Mutating a nanobody against a STAS/SEC14 domain-containing protein

The target, a STAS/SEC14 domain-containing protein from Bacteroidota, possibly one domain of it: MTQALEHHLSLSFGEITVYNDYVYTIMNEGITVQPNFNDILLAVAEIYYSDREFVYITHRINSYSIDPIIYLETSKIKNLKGFIAVCPNKSLIESFRVEKLFFNKPFAVYQTLDEALKYKEKLLSGEH

The starting nanobody, numbered sequentially along its chain: EVQLVESGGGLVQAGGSLRLSCVASGITISDRMLAWYRQPPGNERDWVATIYRTVLLYADSVKGRFTVSRDNAKNTLYLQMNSLEPEDTATYYCWDNRAKIWGQGTLVTVSS

The two are predicted to dock like this:
């Protein structure tokens, strides 16, 4: 059994990389995340995470738009334990305040991927 | 009772094309998450493509060569396979995610 899994999906709006216990996304510059992203994420969860829990990590390298109401449906994905945004630009971190209100599971924002990966371990262990 | 029946497999030369069909009964496929998987000889079953509502997803190894689609009137899922390579040789299976049901499979052999 492979303990670390990497699978890559290149899509019109961005990149999705599948790891053993988290999915990692980078959205393309200037896109607006469409509501059907939740259907994509649900499909990814069923393809790769049908027998285990996972965390969603997005890396905000690029500027893009998202309607926060999309997070309501995202939080309904049964085996998704939390959402983590990696936001290197400190001045943009406060913009997540509204987005957090729409996600009904743990939602965290960090400046670095290392911090995000550390919190992912806490979410999956149940220590949240 | 849900049943999935694959057909359309066979022997084809590299560079050729083949269209697989998966006829469903006991369900209406229009709002189901349906997928194609394949099992190469002696190997594990690998995901190929998924269709769910407006979402089409493909494994990197087949992207640009394979197209998943469905015909709701015929209750049939399709896999159009173009530019076939010997590495595509496998038994191809249709999968319904809700019922957790596989079809019997259809063998595709790609010769060089």
């Amino acid at each position: 059994m492979t303990q670390a899994l990497e699978h890559h999906l290149s899509l019109s709006f961005g990149e999705i990389t599948v790891y053993n216990d988290y999915v990692y996304t980078i959205m393309n510059e200037g896109i607006t995340v469409q509501p059907n992203f939740n259907d994509i994420l649900l499909a990814v969860a069923e393809i790769y995470y049908s027998d285990r829990e996972f965390v969603y990590i997005t890396h905000r390298i690029n500027s893009y738009s998202i309607d926060p109401i999309i997070y309501l449906e995202t939080s309904k994905i049964k085996n998704l334990k939390g959402f983590i945004a990696v936001c290197p630009n400190k001045s943009l971190i406060e913009s997540f305040r509204v987005e957090k209100l729409f996600f009904n599971k743990p939602f965290a924002v960090y400046q670095t991927l290392d911090e995000a990966l550390k919190y992912k371990e806490k979410l999956l262990s149940g220590e949240h | 009772e849900v049943q999935l029946v694959e057909s359309g497999g066979g022997l084809v030369q590299a560079g050729g094309s083949l269209r697989l069909s998966c006829v469903a009964s006991g369900i209406t496929i229009s709002d189901r998450m349906l997928a194609w998987y394949r099992q190469p000889p002696g190997n594990e079953r690998d995901w190929v493509a998924t269709i769910y509502r407006t979402v089409l997803l493909y494994a990197d190894s087949v992207k640009g060569r394979f197209t998943v689609s469905r015909d709701n009137a015929k209750n049939t899922l399709y896999l159009q396979m173009n530019s076939l390579e010997p590495e595509d040789t496998a038994t191809y299976y249709c999968w319904d995610n809700r019922a957790k049901i596989w079809g019997q499979g259809t063998l595709v052999t790609v010769s060089s």

The site was mostly a helical stretch of the target, from Asn36 to Tyr48, with an adjoining strand. Acidic Asp39 and Glu46 lay among hydrophobic residues such as Ile40, Leu42, Ala43 and Ile47. At the start, the binder's Arg53 formed a salt bridge with Asp39, its Lys100 formed another with Glu46, and its framework Trp47 rested on the target's Leu9, Ile47 and Tyr48. All structures and effects described here were computed predictions, judged at the interface, and none was measured.

1. Y52F left predicted affinity about the same. The binder's Tyr52, in CDR2, lay against the target's Asp39 and Leu42, and phenylalanine kept both contacts. The hydroxyl therefore seemed dispensable in this setting, and the starting sequence remained the working design.

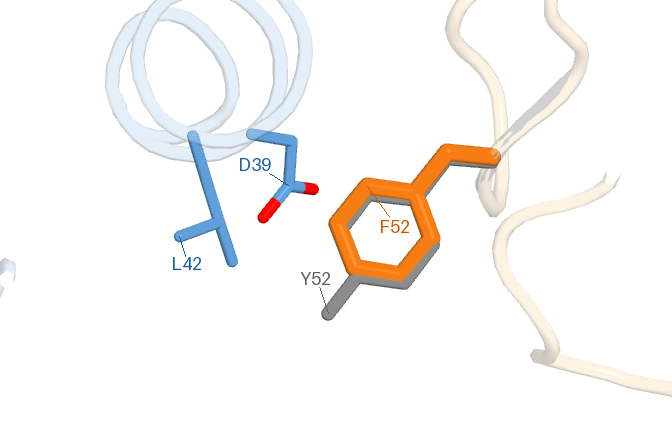
Y52F beside target Asp39 and Leu42, with the old side chain in gray, the new one in orange and target residues in blue. In every panel, a dashed line is a polar contact in that particular model; the text counts only contacts that most of the models share.

2. With Y52K, predicted affinity decreased. Lysine still reached the target's Asp39 but lost Leu42. A positive charge near an aspartate can look attractive, yet no salt bridge appeared, and the flexible chain probably covered the leucine less well than a ring. Tyr52 stayed.

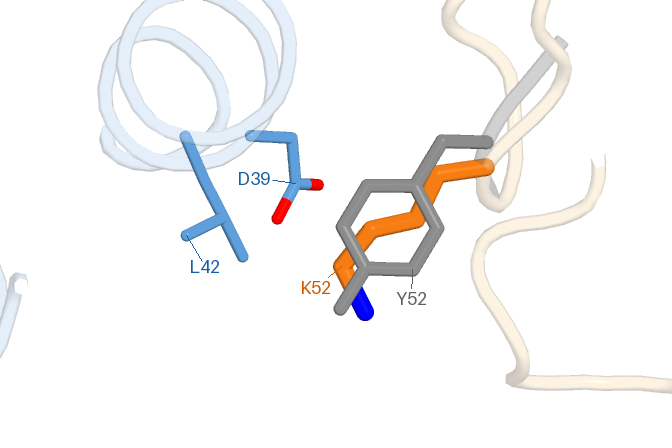
Y52K with target Asp39 and Leu42.

3. N97A, in CDR3, was computed to be strongly favorable. Alanine sat against the target's Glu46 as asparagine had, and the binder's Trp95 gained a hydrogen bond to that glutamate. The smaller side chain may have given Glu46 room to meet the tryptophan's ring NH. This variant became the working design.

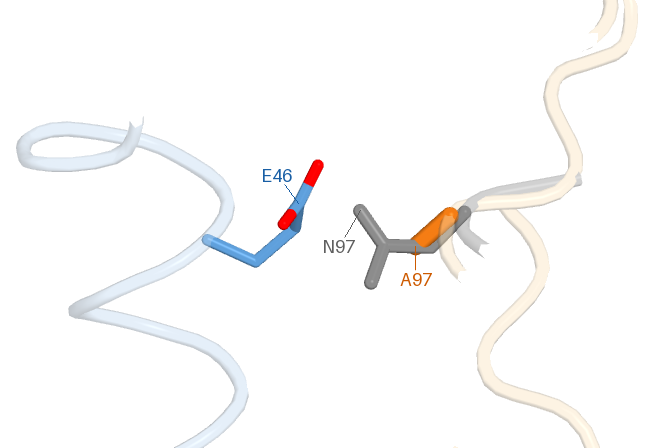
N97A with target Glu46.

4. For K100F, the predicted effect was strongly negative. In the working design, Lys100 of CDR3 now only grazed the target's Glu46, but with phenylalanine there the complex could not be modelled reliably. The lysine's charge may have mattered near this acidic residue even without close contact, and it was retained.

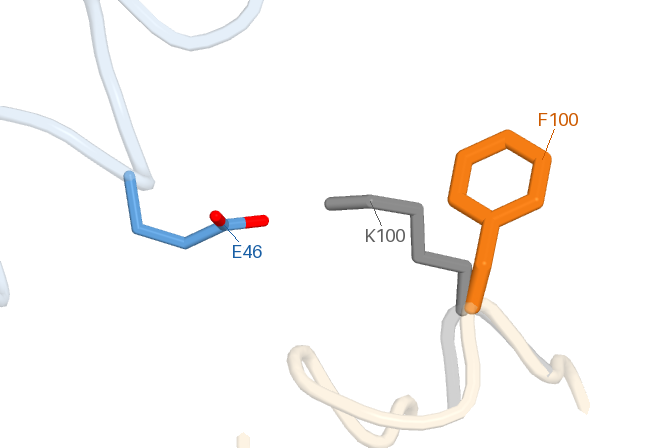
K100F laid onto the earlier design's pose, with target Glu46.

5. R53S made computed binding go down sharply. Arg53, in CDR2, had supplied the salt bridge to the target's Asp39, and serine is too short and uncharged to replace it. The variant had no dependable placement on the target, suggesting that this pair helped anchor the binder. Arg53 was kept.

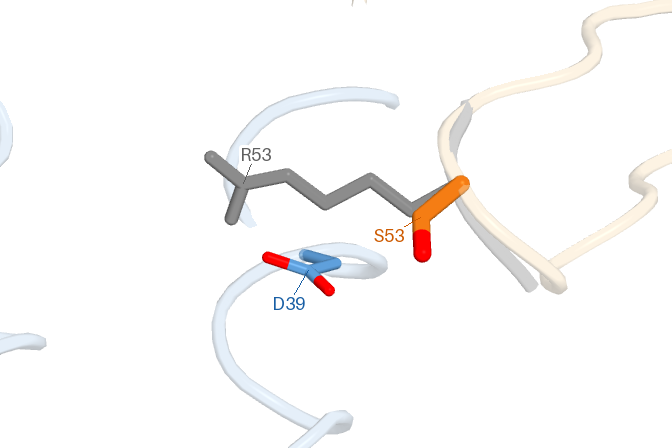
R53S superimposed on the earlier design's pose, with target Asp39.

6. Y52H/L57I, both in CDR2, was predicted to destabilize the complex greatly, and was discarded. Tyr52 had covered the target's Asp39 and Leu42, while Leu57 brushed Leu11, Ile40, Ala43, Val44 and Ile47. The new binding mode was uncertain. A smaller, more polar ring or a chain branched closer to the backbone could each have disturbed the fit.

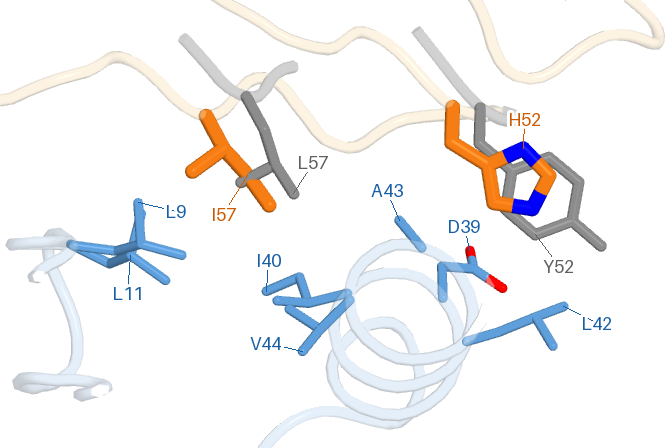
Y52H/L57I with target Leu9, Leu11, Asp39, Ile40, Leu42, Ala43 and Val44.

7. K100V lowered predicted affinity by a large margin. As with phenylalanine, replacing the lysine at the edge of the target's Glu46 left no trustworthy model of the complex. Since a small and a large hydrophobic residue fared alike, lost charge was a likelier cause than bulk. Lys100 stayed.

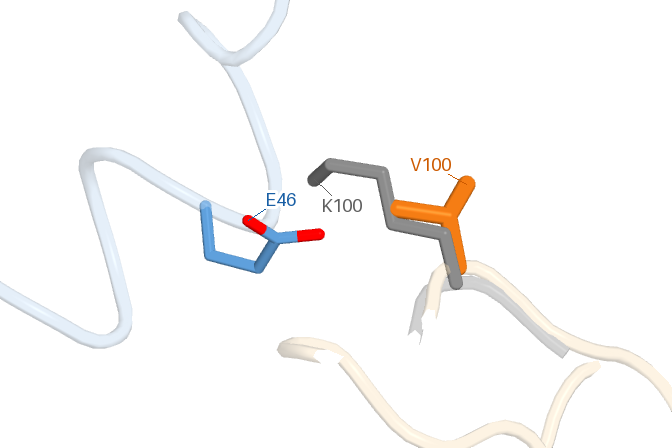
K100V laid onto the earlier design's pose, with target Glu46.

8. Y52N/Y58G was computed to be highly unfavorable, and was not carried forward. It removed two CDR2 rings, one resting on the target's Asp39 and Leu42, the other just reaching Leu9, and the binder's position became uncertain. Asparagine offers little hydrophobic surface and glycine can loosen a backbone, so either might have been responsible.

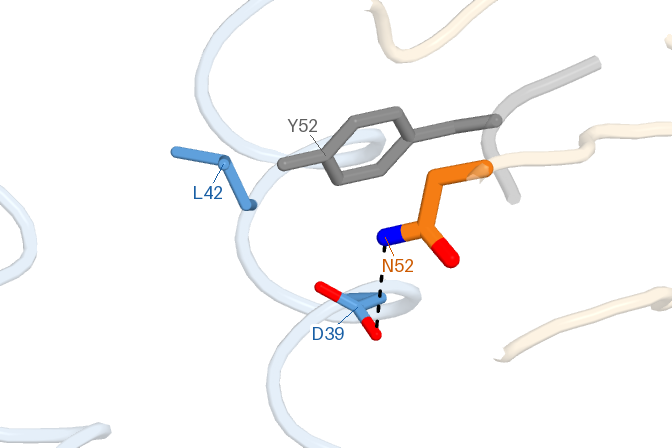
Y52N with target Asp39 and Leu42.

9. With M33Y, in CDR1, computed binding went down steeply. Met33 had nestled against the target's Leu42, Ala43 and Glu46, whereas the tyrosine variant could not be docked with confidence. A flexible methionine can follow the contour of a helix, and a broad, rigid ring may not have fitted. Met33 remained.

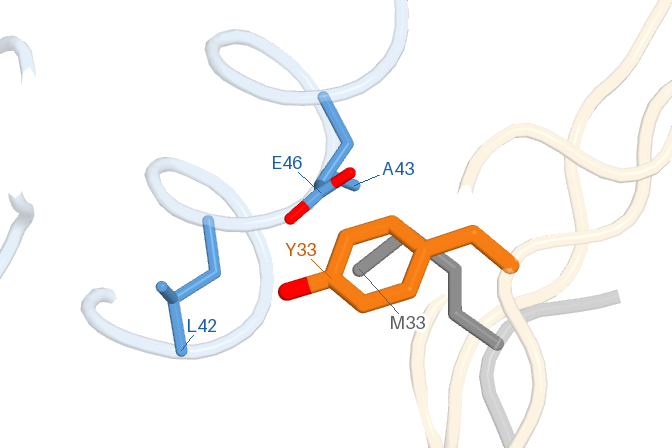
M33Y with target Leu42, Ala43 and Glu46.

10. The predicted effect of V55D, in CDR2, was large and negative. Valine had leaned on the target's Asp39 and Ile40, and no reliable arrangement emerged with aspartate. A carboxylate there would plausibly repel the first residue and make a poor neighbor for the second. The mutation was dropped.

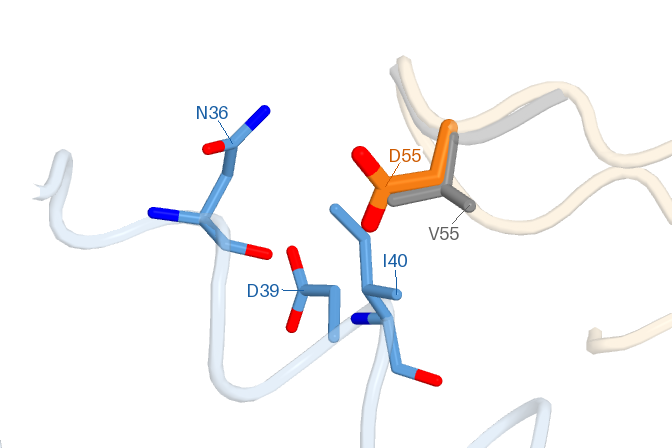
V55D superimposed on the earlier design's pose, with target Asn36, Asp39 and Ile40.

11. V55T was computed to be roughly neutral. Threonine, shaped like valine and uncharged, held the target's Ile40 but lost Asp39. Elsewhere, the binder's Leu57 settled onto Ile40, its Tyr52 slipped off Leu42, and its Thr54 lost a hydrogen bond to the target's Asn36. These shifts may have offset one another, and the working design kept Val55.

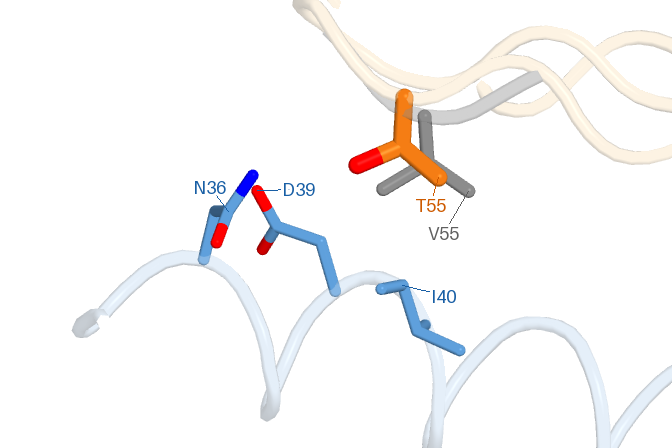
V55T with target Asn36, Asp39 and Ile40.

12. T50Y/A97H caused a large decrease in predicted affinity, and was set aside. Thr50, in CDR2, had lightly touched the target's Ala43 and Ile47, and Ala97 had sat against Glu46. With rings at both positions, the complex had no convincing model. Crowding was a reasonable explanation, though it could not be assigned to either site.

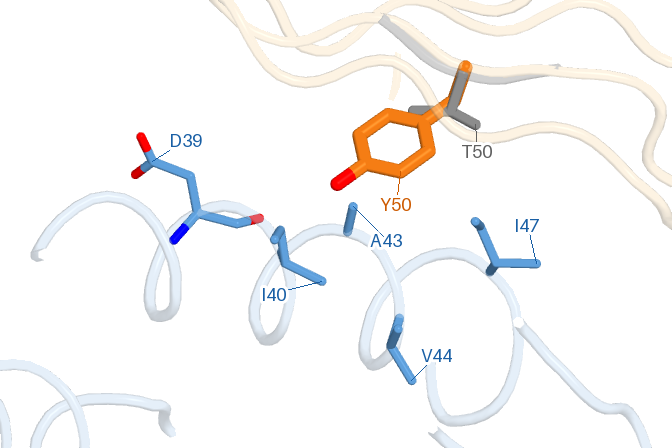
T50Y laid onto the earlier design's pose, with target Asp39, Ile40, Ala43, Val44 and Ile47.

13. Y52F/V55T was predicted to destabilize the complex, although each mutation alone had been about neutral. Phe52 kept the target's Asp39 and Leu42, but Thr55 held only Ile40, and the hydrogen bond from the binder's Thr54 to Asn36 was again lost. This time Leu57 gained nothing on Ile40, which may explain the difference. Neither mutation was adopted.

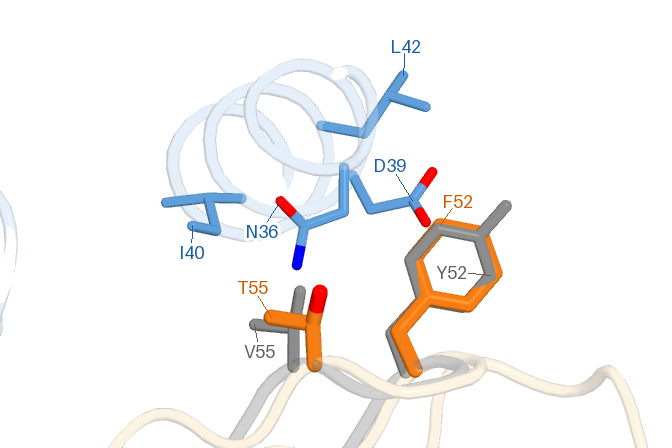
Y52F/V55T with target Asn36, Asp39, Ile40 and Leu42.

14. T50L/Y58Q left computed binding essentially unchanged. Leucine made fuller contact with the target's Ala43 and Ile47 than threonine had, while glutamine gave up the tyrosine's faint touch on Leu9. Position 50 could thus accommodate a larger aliphatic chain, but the pair brought no net gain and the working design stood.

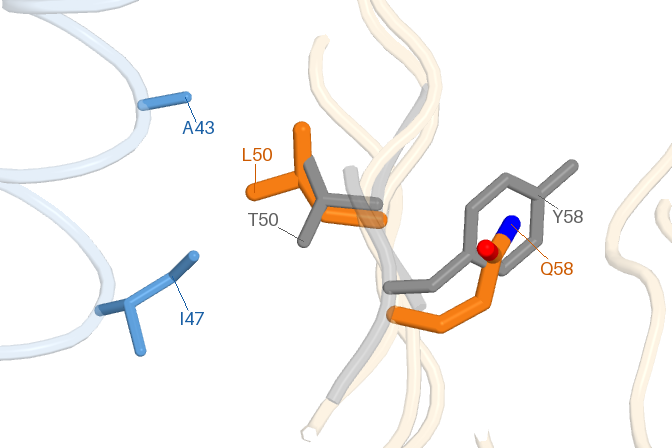
T50L/Y58Q with target Ala43 and Ile47.

15. With R98E/K100R, in CDR3, predicted affinity increased. Arg100 formed a salt bridge with the target's Glu46, which lysine had only skimmed, while position 98 had no lasting target contact before or after. Arginine's reach and broad charged group offered the most direct explanation, but neither mutation was tested alone. Both joined Ala97 in the working design.

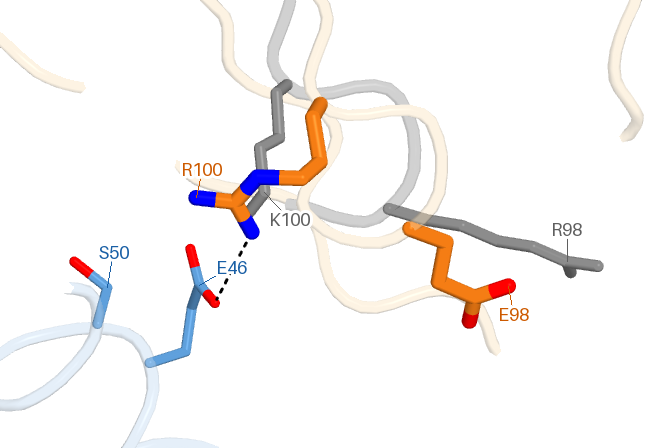
R98E/K100R with target Glu46 and Ser50.

16. R53E/T54L was computed to be very unfavorable, and the working design was unchanged. In CDR2, glutamate replaced the arginine paired with the target's Asp39, and leucine replaced a threonine by now in marginal contact with Asn36. The binder could no longer be placed reliably. Charge repulsion would fit the earlier result with serine, though the leucine may also have contributed.

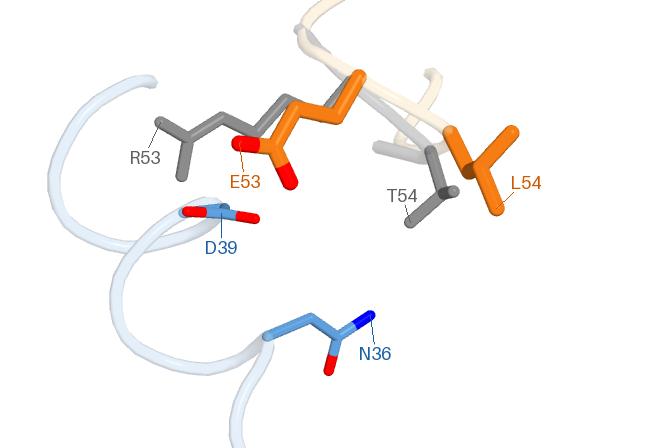
R53E/T54L superimposed on the earlier design's pose, with target Asn36 and Asp39.

17. Y58M/A59L, in CDR2, had little predicted effect. Neither original residue had a persistent target contact in this working design. Met58 grazed the target's Leu9, Leu59 stayed clear, and the binder's Leu57 gained contact with Leu11. These positions appeared peripheral, and the mutations were not kept.

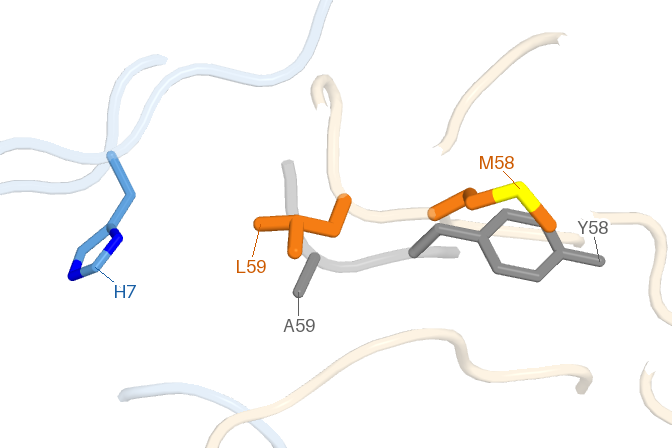
Y58M/A59L with target His7.

18. M33N/R100N sent computed binding down markedly, and was rejected. Short, neutral amides replaced both the CDR1 methionine lying on the target's Leu42, Ala43 and Glu46 and the CDR3 arginine paired with Glu46. No credible complex was predicted. Losing either the hydrophobic cover or the charge could have been enough.

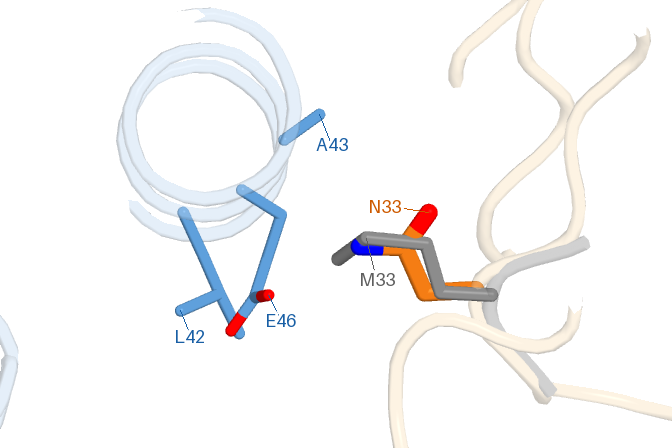
M33N with target Leu42, Ala43 and Glu46.

The best design overall carried N97A/R98E/K100R. Its interface was modelled with confidence, and its predicted affinity was far higher than that of the starting nanobody.

The final sequence: EVQLVESGGGLVQAGGSLRLSCVASGITISDRMLAWYRQPPGNERDWVATIYRTVLLYADSVKGRFTVSRDNAKNTLYLQMNSLEPEDTATYYCWDAEARIWGQGTLVTVSS

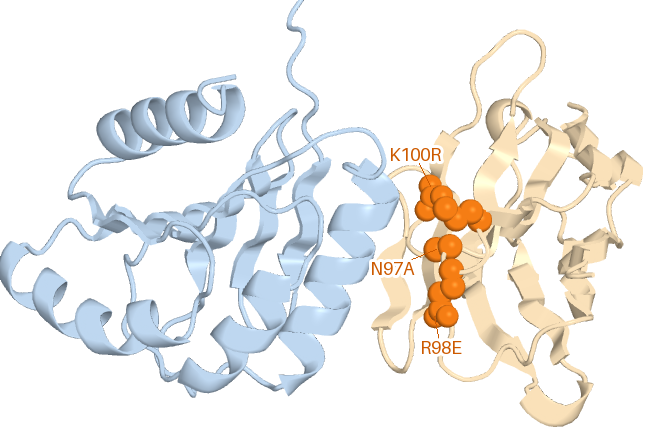
The whole final complex, with the target in pale blue, the binder in pale orange and the side chains that differ from the start as orange spheres.

The predictions favored a binder that met each of the target's two acidic helix residues with a positive charge: Arg53 at Asp39 and Arg100 at Glu46. Every variant that removed either charge fared far worse. Around Glu46 they also favored a small side chain at binder position 97, where alanine gave the largest gain and was accompanied by a hydrogen bond from Trp95.

Along the helix, the preferred surface was largely hydrophobic. It comprised a flexible Met33 over the target's Leu42, Ala43 and Glu46, a tyrosine or phenylalanine at 52 against Asp39 and Leu42, and a compact, uncharged residue at 55, preferably valine, against Ile40. The binder's Trp47 covered the target's Ile47 and Tyr48, though it was never varied. Positions 58 and 59 tolerated some substitutions without benefit.

The predictions argued against acidic side chains facing the target's Asp39, hydrophobic replacements at binder position 100, tyrosine at 33, lysine at 52, and rings introduced at 50 and 97 together. They also cautioned against combining Phe52 with Thr55, since two mutations that were each about neutral became unfavorable as a pair.